Sequential substitutions in a 71-residue minibinder against a CesT family type III secretion chaperone

The target is a CesT family type III secretion system chaperone from Chlamydiia, and the sequence shown may be one domain of it. Chaperones of this kind bind effector proteins before their secretion.

Target sequence: MDRFQELLWDLGELLELPLHVDKNHACRILLDEKLSIHMEMVEERDALLLAAFLAEIPPGRFRENVLRESLKVNATHHTFGTLAYIEKINTLVMHRYIPAATLTGEKLAEILEGFIVEADQWREAIQNGQAAPSEYLKTHGGQPSPYSIPPQRP

Starting binder sequence: RRIRQDESLEDDEEYNRAMNALKRALNGGELEEDVTVIQFRGVPDPDSDDDSIVYYLNIVSAKGTRTIRVQ

Whether a substitution helped or hurt was not measured: each verdict, like each structure, was computed, and rests on how a structure prediction model judged the interface.

The site combined target strands, a helix and charged loops. In the starting model, binder strand 1 ran along target strand residues C27 to L31, with R4 paired to L30 through the backbone. Binder helix 1 lay over target H38, E40, F53, H95 and Y97. Binder strand 2 paired with target Y85 through I38 and placed F40 among target L67, S70, L71, N74, L83 and A84. Binder loops met target D22, K23, E87 and K88. Each round below was built on the running best, which at first was the starting design.

Round 1 combined L9Q and V43L. L9, in a binder loop, packed on target R28, while V43, in strand 2, had no steady target contact. With L9Q and V43L in place, the binder appeared to underperform the running best in the prediction, and the pair was dropped. Q9 still packed on R28, but binder D6 lost its hydrogen bond to target S36 and E10 lost one to the backbone of K23. Those losses may have contributed; the two substitutions cannot be separated.

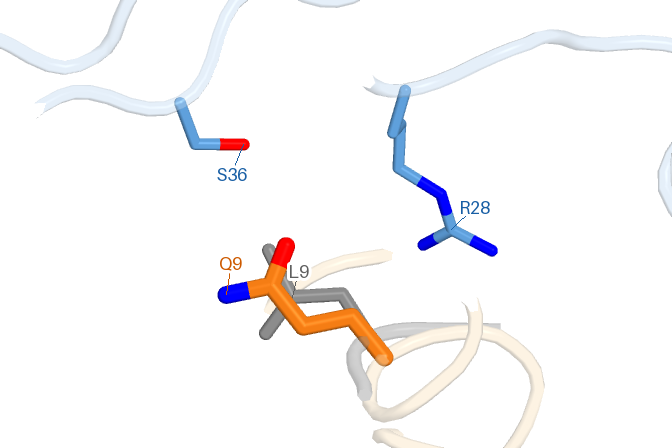
Close-up of L9Q, with the old side chain in gray, the new one in orange and target residues R28 and S36 in blue. Dashes in these pictures mark polar contacts in a single prediction; the description keeps to bonds found in a majority of the models.

Round 2 combined F40G and I53L. F40 filled the patch formed by target L67, S70, L71, N74, L83 and A84, and I53, in strand 3, only grazed A75 and T76. In the F40G and I53L variant, predicted recognition of the target was poorer than in the running best, which was kept. G40 retained only a backbone hydrogen bond to N74. Binder Q39 picked up contacts with target A84 and H95, evidently without making up the difference. Loss of the large aromatic side chain is the likelier cause, though I53L was not tested alone.

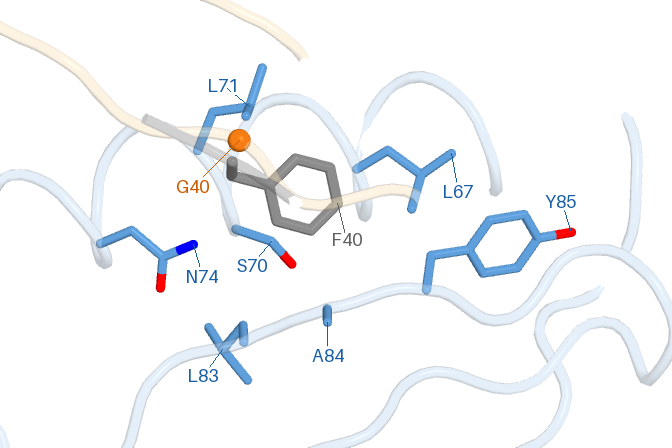
Close-up of F40G, with target residues L67, S70, L71, N74, L83, A84 and Y85.

Round 3 tested D34E. D34, in a binder loop, packed on target K88 and formed a salt bridge with it. Swapping in D34E was expected to leave the binder a much weaker binder of the target, so D34 stayed. E34 kept the negative charge but made only marginal contact with K88. The longer side chain presumably suited this spot less well, since charge alone did not preserve the interaction.

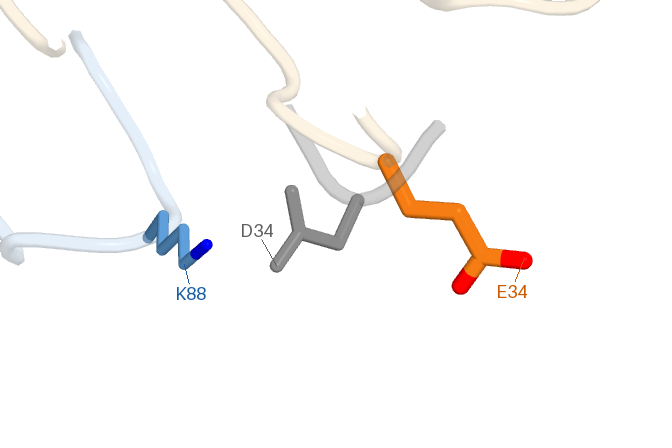
Close-up of D34E, with target residue K88.

Round 4 tested L26A. L26, in helix 1, packed on target H95 and Y97, and its backbone hydrogen-bonded to R45. In the presence of L26A, predicted binding to the target appeared diminished, and the substitution was not kept. A26 touched only Y97. Alanine probably offered too little nonpolar surface here, although contacts of binder D6 and E10 also shifted.

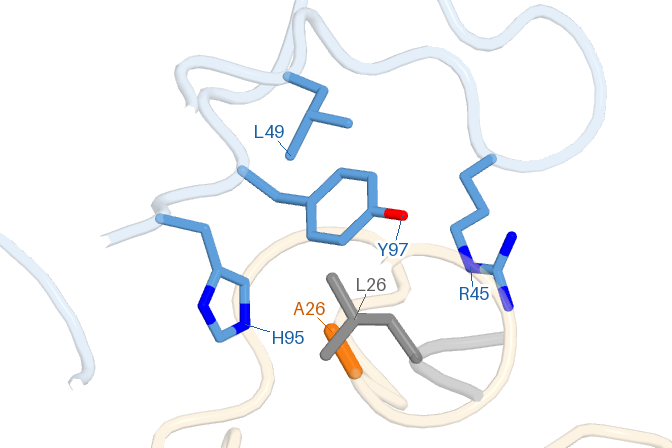
Close-up of L26A, with target residues R45, L49, H95 and Y97.

Round 5 tested Y15F. Y15, in helix 1, packed on target R28 and F53 and hydrogen-bonded to H38. Had Y15F gone ahead, the running best would have been by far the better predicted binder of the target, so Y15 remained. F15 still packed on R28, F53 and H38, but without a hydroxyl it could not hydrogen-bond to H38. That missing polar contact is a plausible cause, alongside weakened contacts from binder D6 and E10.

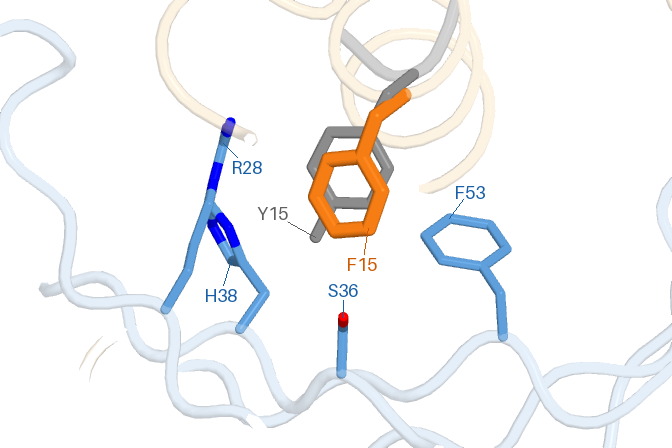
Close-up of Y15F, with target residues R28, S36, H38 and F53.

Round 6 tested R41A. R41, in strand 2, lay at the edge of the interface, just reaching target L71. With R41A in place, the binder appeared to underperform the running best in the prediction, and R41 was retained. A41 had the same slight contact with L71. Elsewhere, F40 no longer packed on N74 and E10 lost its hydrogen bond to the backbone of K23. The direct contacts of residue 41 do not explain the decline.

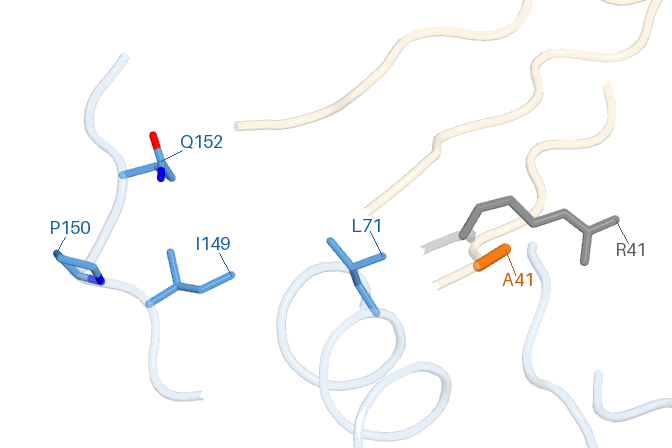
Close-up of R41A, with target residues L71, I149, P150 and Q152.

Round 7 tested Q5E. Q5, in strand 1, packed on target L19, H20 and C27, and its side chain hydrogen-bonded to the backbone of H20. In the Q5E variant, predicted recognition of the target was improved over the running best, and E5 was carried forward. E5 kept all of those contacts and added a hydrogen bond to the side chain of H20. A negative charge may suit a histidine neighbor better than a neutral amide does.

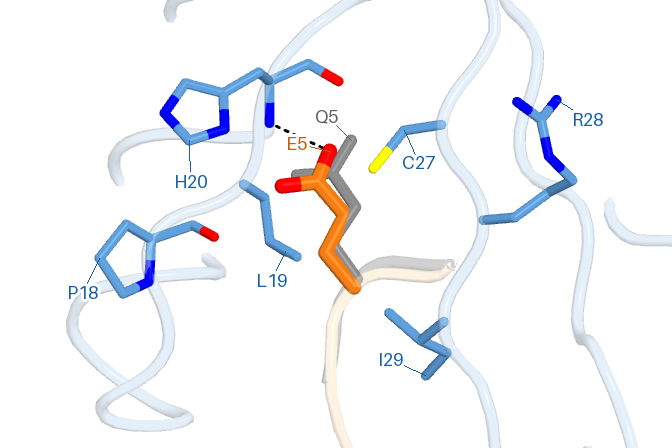
Close-up of Q5E, with target residues P18, L19, H20, C27, R28 and I29.

Round 8 tested S52N. S52, in a binder loop, came only marginally close to target Y147. Swapping in S52N was expected to leave the binder an equally good binder of the target, and the running best was left unchanged. N52 made no steady target contact. The neutral result fits a peripheral position where one small polar residue replaced another.

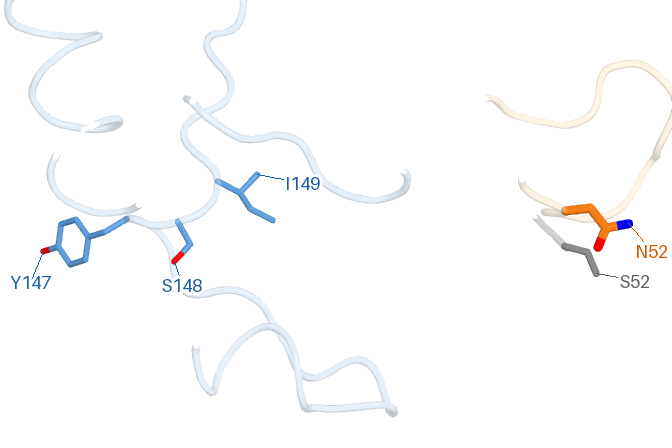
Close-up of S52N, with target residues Y147, S148 and I149.

Round 9 tested K63E. K63, in a binder loop, had no steady target contact. In the presence of K63E, predicted binding to the target appeared enhanced, and E63 joined the running best. E63 did not touch the target either, and binder D34 lost its packing and salt bridge with K88 in this model. The contacts therefore do not explain the gain, and they show that losing the D34 interaction did not always bring a worse prediction.

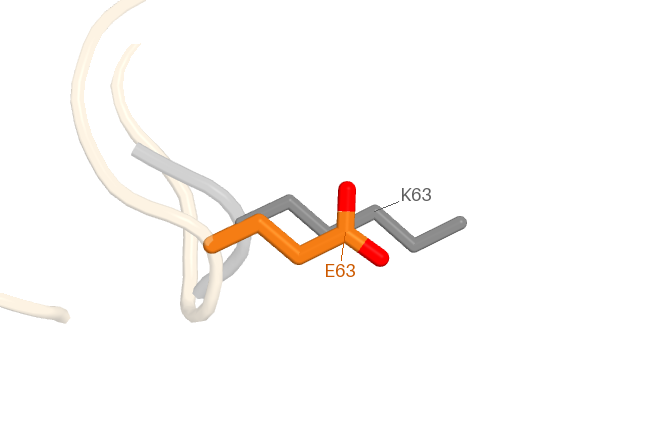
Close-up of K63E, where no target residue is near enough to be drawn.

Round 10 combined M19V and R66E. M19, in helix 1, packed on target H38, A51 and F53, while R66, in strand 4, had no steady target contact. Once M19V and R66E went ahead, the running best was outperformed as a predicted binder of the target, and both were carried forward. V19 kept H38 and F53 but gave up A51, and E66 remained clear of the target. The contacts do not account for the improvement, and neither substitution can claim it.

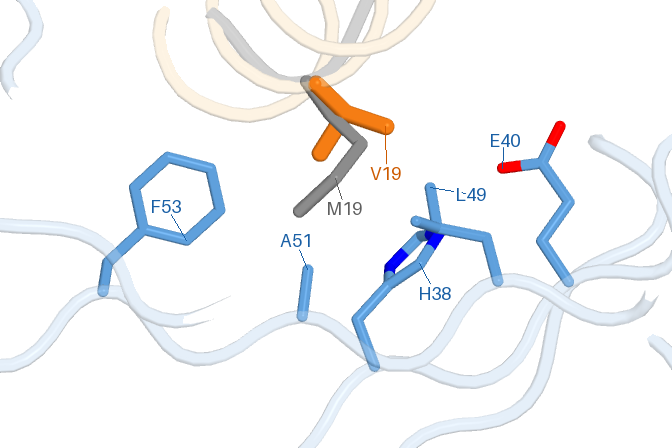
Close-up of M19V, with target residues H38, E40, L49, A51 and F53.

Round 11 combined A18L and I38M. A18, in helix 1, packed on target F53; I38, in strand 2, packed on Y85 and paired with its backbone. With A18L and I38M in place, the binder appeared to underperform the running best by a wide margin in the prediction, and neither was kept. L18 reached I89 as well as F53, and M38 preserved the Y85 contacts. However, E5 no longer packed on H20, E14 lost I89 and N27 lost its hydrogen bond to Y97. The bulkier L18 may have disturbed the helix's fit, but I38M could also have contributed.

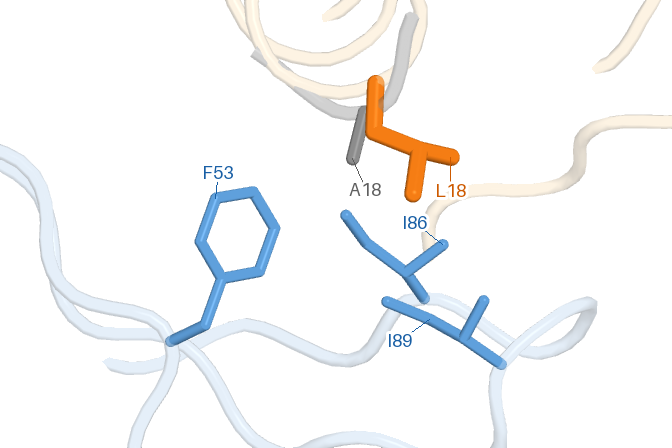
Close-up of A18L, with target residues F53, I86 and I89.

Round 12 tested N27D. N27, in helix 1, hydrogen-bonded to target R45 and Y97 and packed on R45. In the N27D variant, predicted recognition of the target was poorer than in the running best, so N27 stayed. D27 formed a salt bridge with R45 but lost the hydrogen bond to Y97. The added charge pairing apparently did not repay the loss of asparagine's two-sided polar contact.

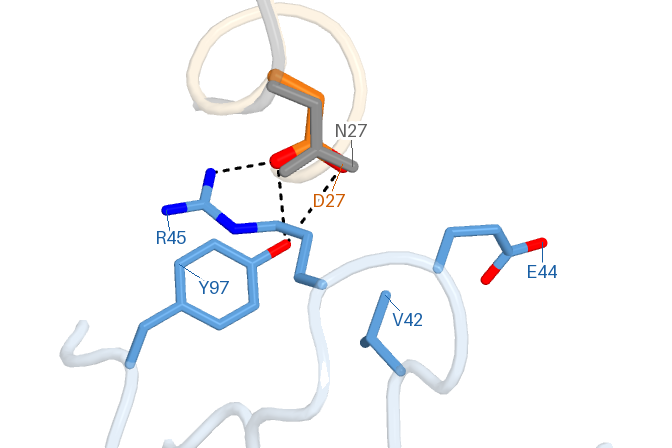
Close-up of N27D, with target residues V42, E44, R45 and Y97.

Round 13 tested E14L. E14, in helix 1, packed on target I89. Swapping in E14L was expected to leave the binder a much weaker binder of the target, and E14 was retained. L14 still packed on I89, but binder L57 and V70 both lost their packing on L71. Those distant losses may matter; the contact at position 14 itself does not explain the drop.

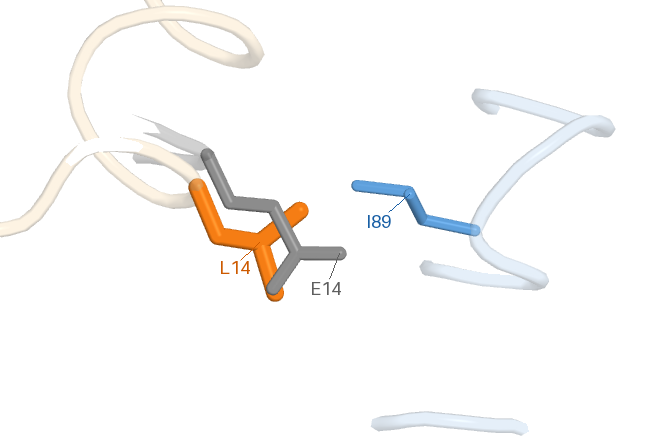
Close-up of E14L, with target residue I89.

Round 14 tested L26Y, returning to the position that packed on target H95 and Y97 and hydrogen-bonded to R45 through its backbone. In the presence of L26Y, predicted binding to the target appeared unaffected, and L26 was kept. Y26 packed on A84 and H95 instead, without the R45 hydrogen bond. Its large aromatic surface probably compensated for the lost contacts, as alanine's small one had not.

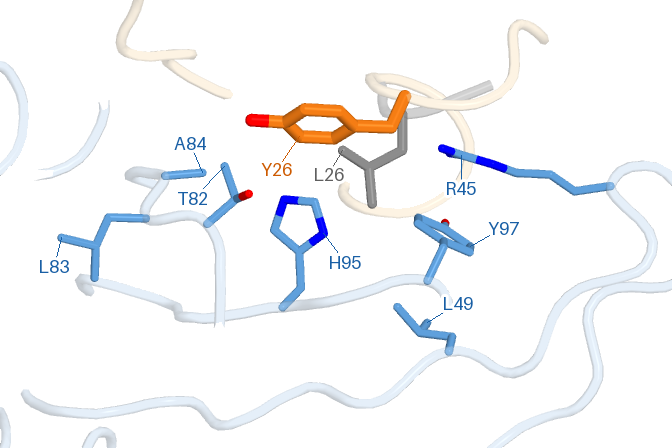
Close-up of L26Y, with target residues R45, L49, T82, L83, A84, H95 and Y97.

Round 15 tested E10Y. E10, in a binder loop, packed on target D22 and K23, with a side-chain hydrogen bond to the backbone of K23 and a backbone one to N24. It also sat near the like charge of D22. Had E10Y gone ahead, the running best would have been by far the better predicted binder of the target, so E10 stayed. Y10 kept the packing and the N24 bond but lost the one to K23. Removing the like charge brought no net benefit, perhaps because a negative charge near K23 was lost too.

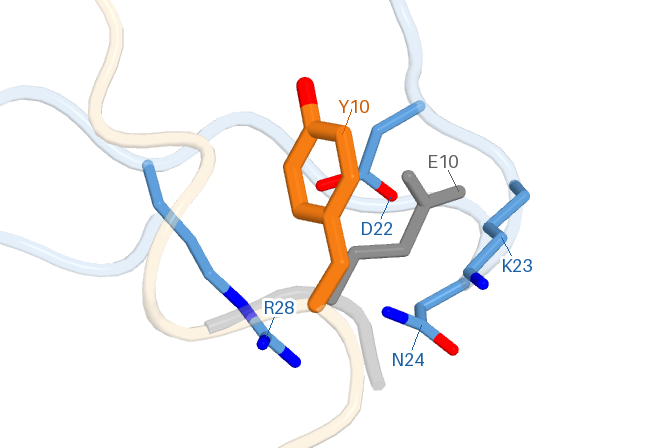
Close-up of E10Y, with target residues D22, K23, N24 and R28.

Round 16 tested R4G. R4, in strand 1, packed on target L30, formed a salt bridge with E33 and paired with the L30 backbone. With R4G in place, the binder appeared to fall far short of the running best in the prediction, and R4 was kept. G4 held only the backbone pairing. The missing side chain, with its packing and positive charge opposite E33, likely explains much of the loss.

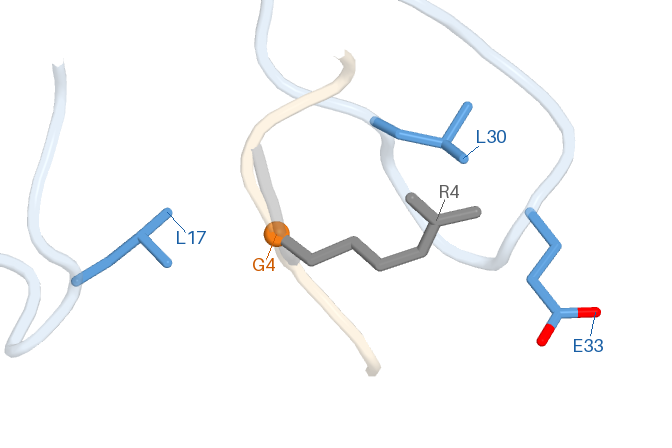
Close-up of R4G, with target residues L17, L30 and E33.

Round 17 combined E5Q and K23G. E5 packed on target L19, H20 and C27 and hydrogen-bonded to H20; binder K23, in helix 1, packed on E40 and L49 and formed a salt bridge with E40. In the E5Q and K23G variant, predicted recognition of the target was far poorer than in the running best, and both were rejected. The model did not settle on a reliable placement, so no new contacts can be described. Loss of the lysine's charge, and glycine's flexibility within a helix, could both have hurt, but E5Q came with them.

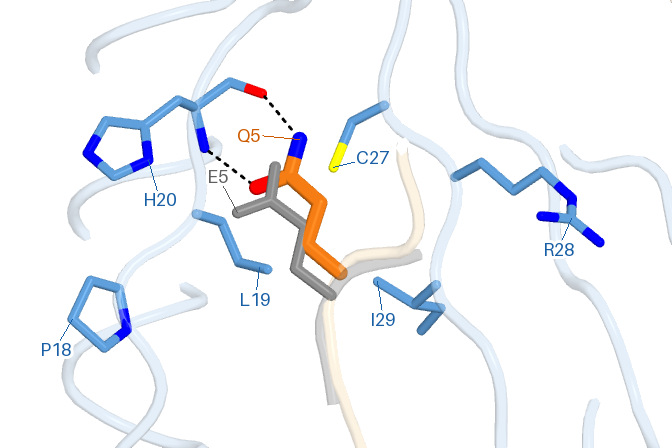
Close-up of E5Q, with target residues P18, L19, H20, C27, R28 and I29.

Round 18 tested V35F. V35, in a binder loop, made only slight contact with target K88. Swapping in V35F was expected to leave the binder a stronger binder of the target, and F35 was carried forward. F35 packed on both I86 and K88, while binder D34 packed on K88 again and T36 on E87. The larger aromatic side chain probably covered target surface that valine could not reach.

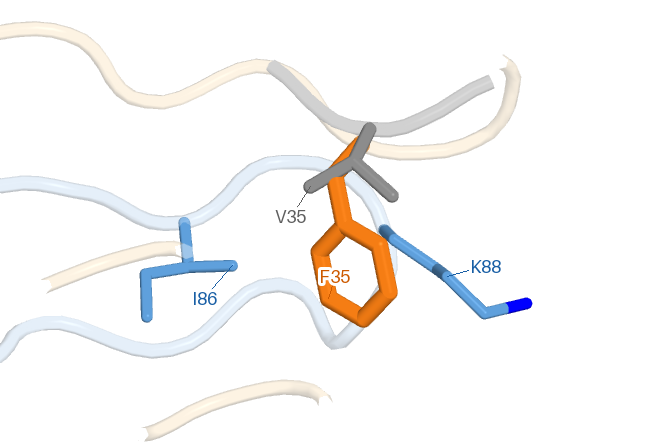
Close-up of V35F, with target residues I86 and K88.

The round 18 variant was the best design overall, and it was predicted to bind far better than the starting design. It carries Q5E, M19V, V35F, K63E and R66E.

Final binder sequence: RRIREDESLEDDEEYNRAVNALKRALNGGELEEDFTVIQFRGVPDPDSDDDSIVYYLNIVSAEGTETIRVQ

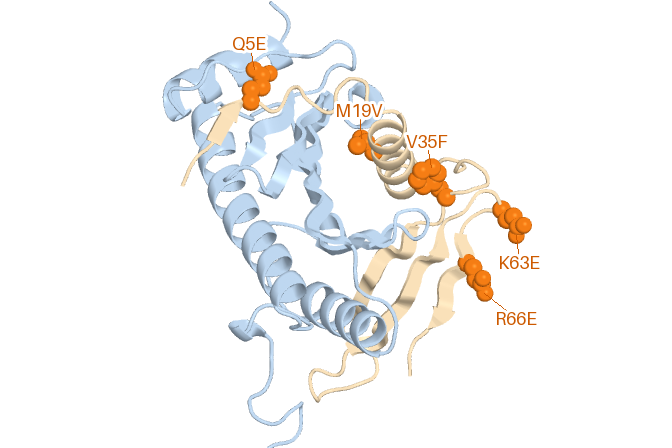
The whole final complex, with the target in pale blue, the binder in pale orange and the side chains that differ from the start as orange spheres.

Taken together, the predictions favor a binder that matches this target's mix of charged and nonpolar surface. Along strand 1, they favor a long positive side chain at position 4, facing target L30 and E33, and glutamate at position 5, beside H20. On helix 1, position 15 calls for tyrosine, whose ring and hydroxyl both appear useful near F53 and H38. Position 26 needs a large side chain, with leucine and tyrosine predicted equal and alanine too small. Position 27 favors asparagine over aspartate. Glutamate is preferred at positions 10 and 14, though the contacts explain the latter poorly. In the loop facing K88, aspartate at 34 was favored over glutamate, and phenylalanine at 35 over valine. A large aromatic at position 40 probably matters for the patch around L71, with the caveat that F40G was tested only alongside I53L. Lysine at 23, opposite E40, carries a similar caveat, as do A18 and I38, which were changed only together. Glutamate at 63 helped without touching the target, and the benefit of M19V with R66E cannot be divided. The predictions advise against trimming large contact residues to alanine or glycine, removing a hydroxyl that hydrogen-bonds, and assuming that an added salt bridge or more nonpolar surface will always help.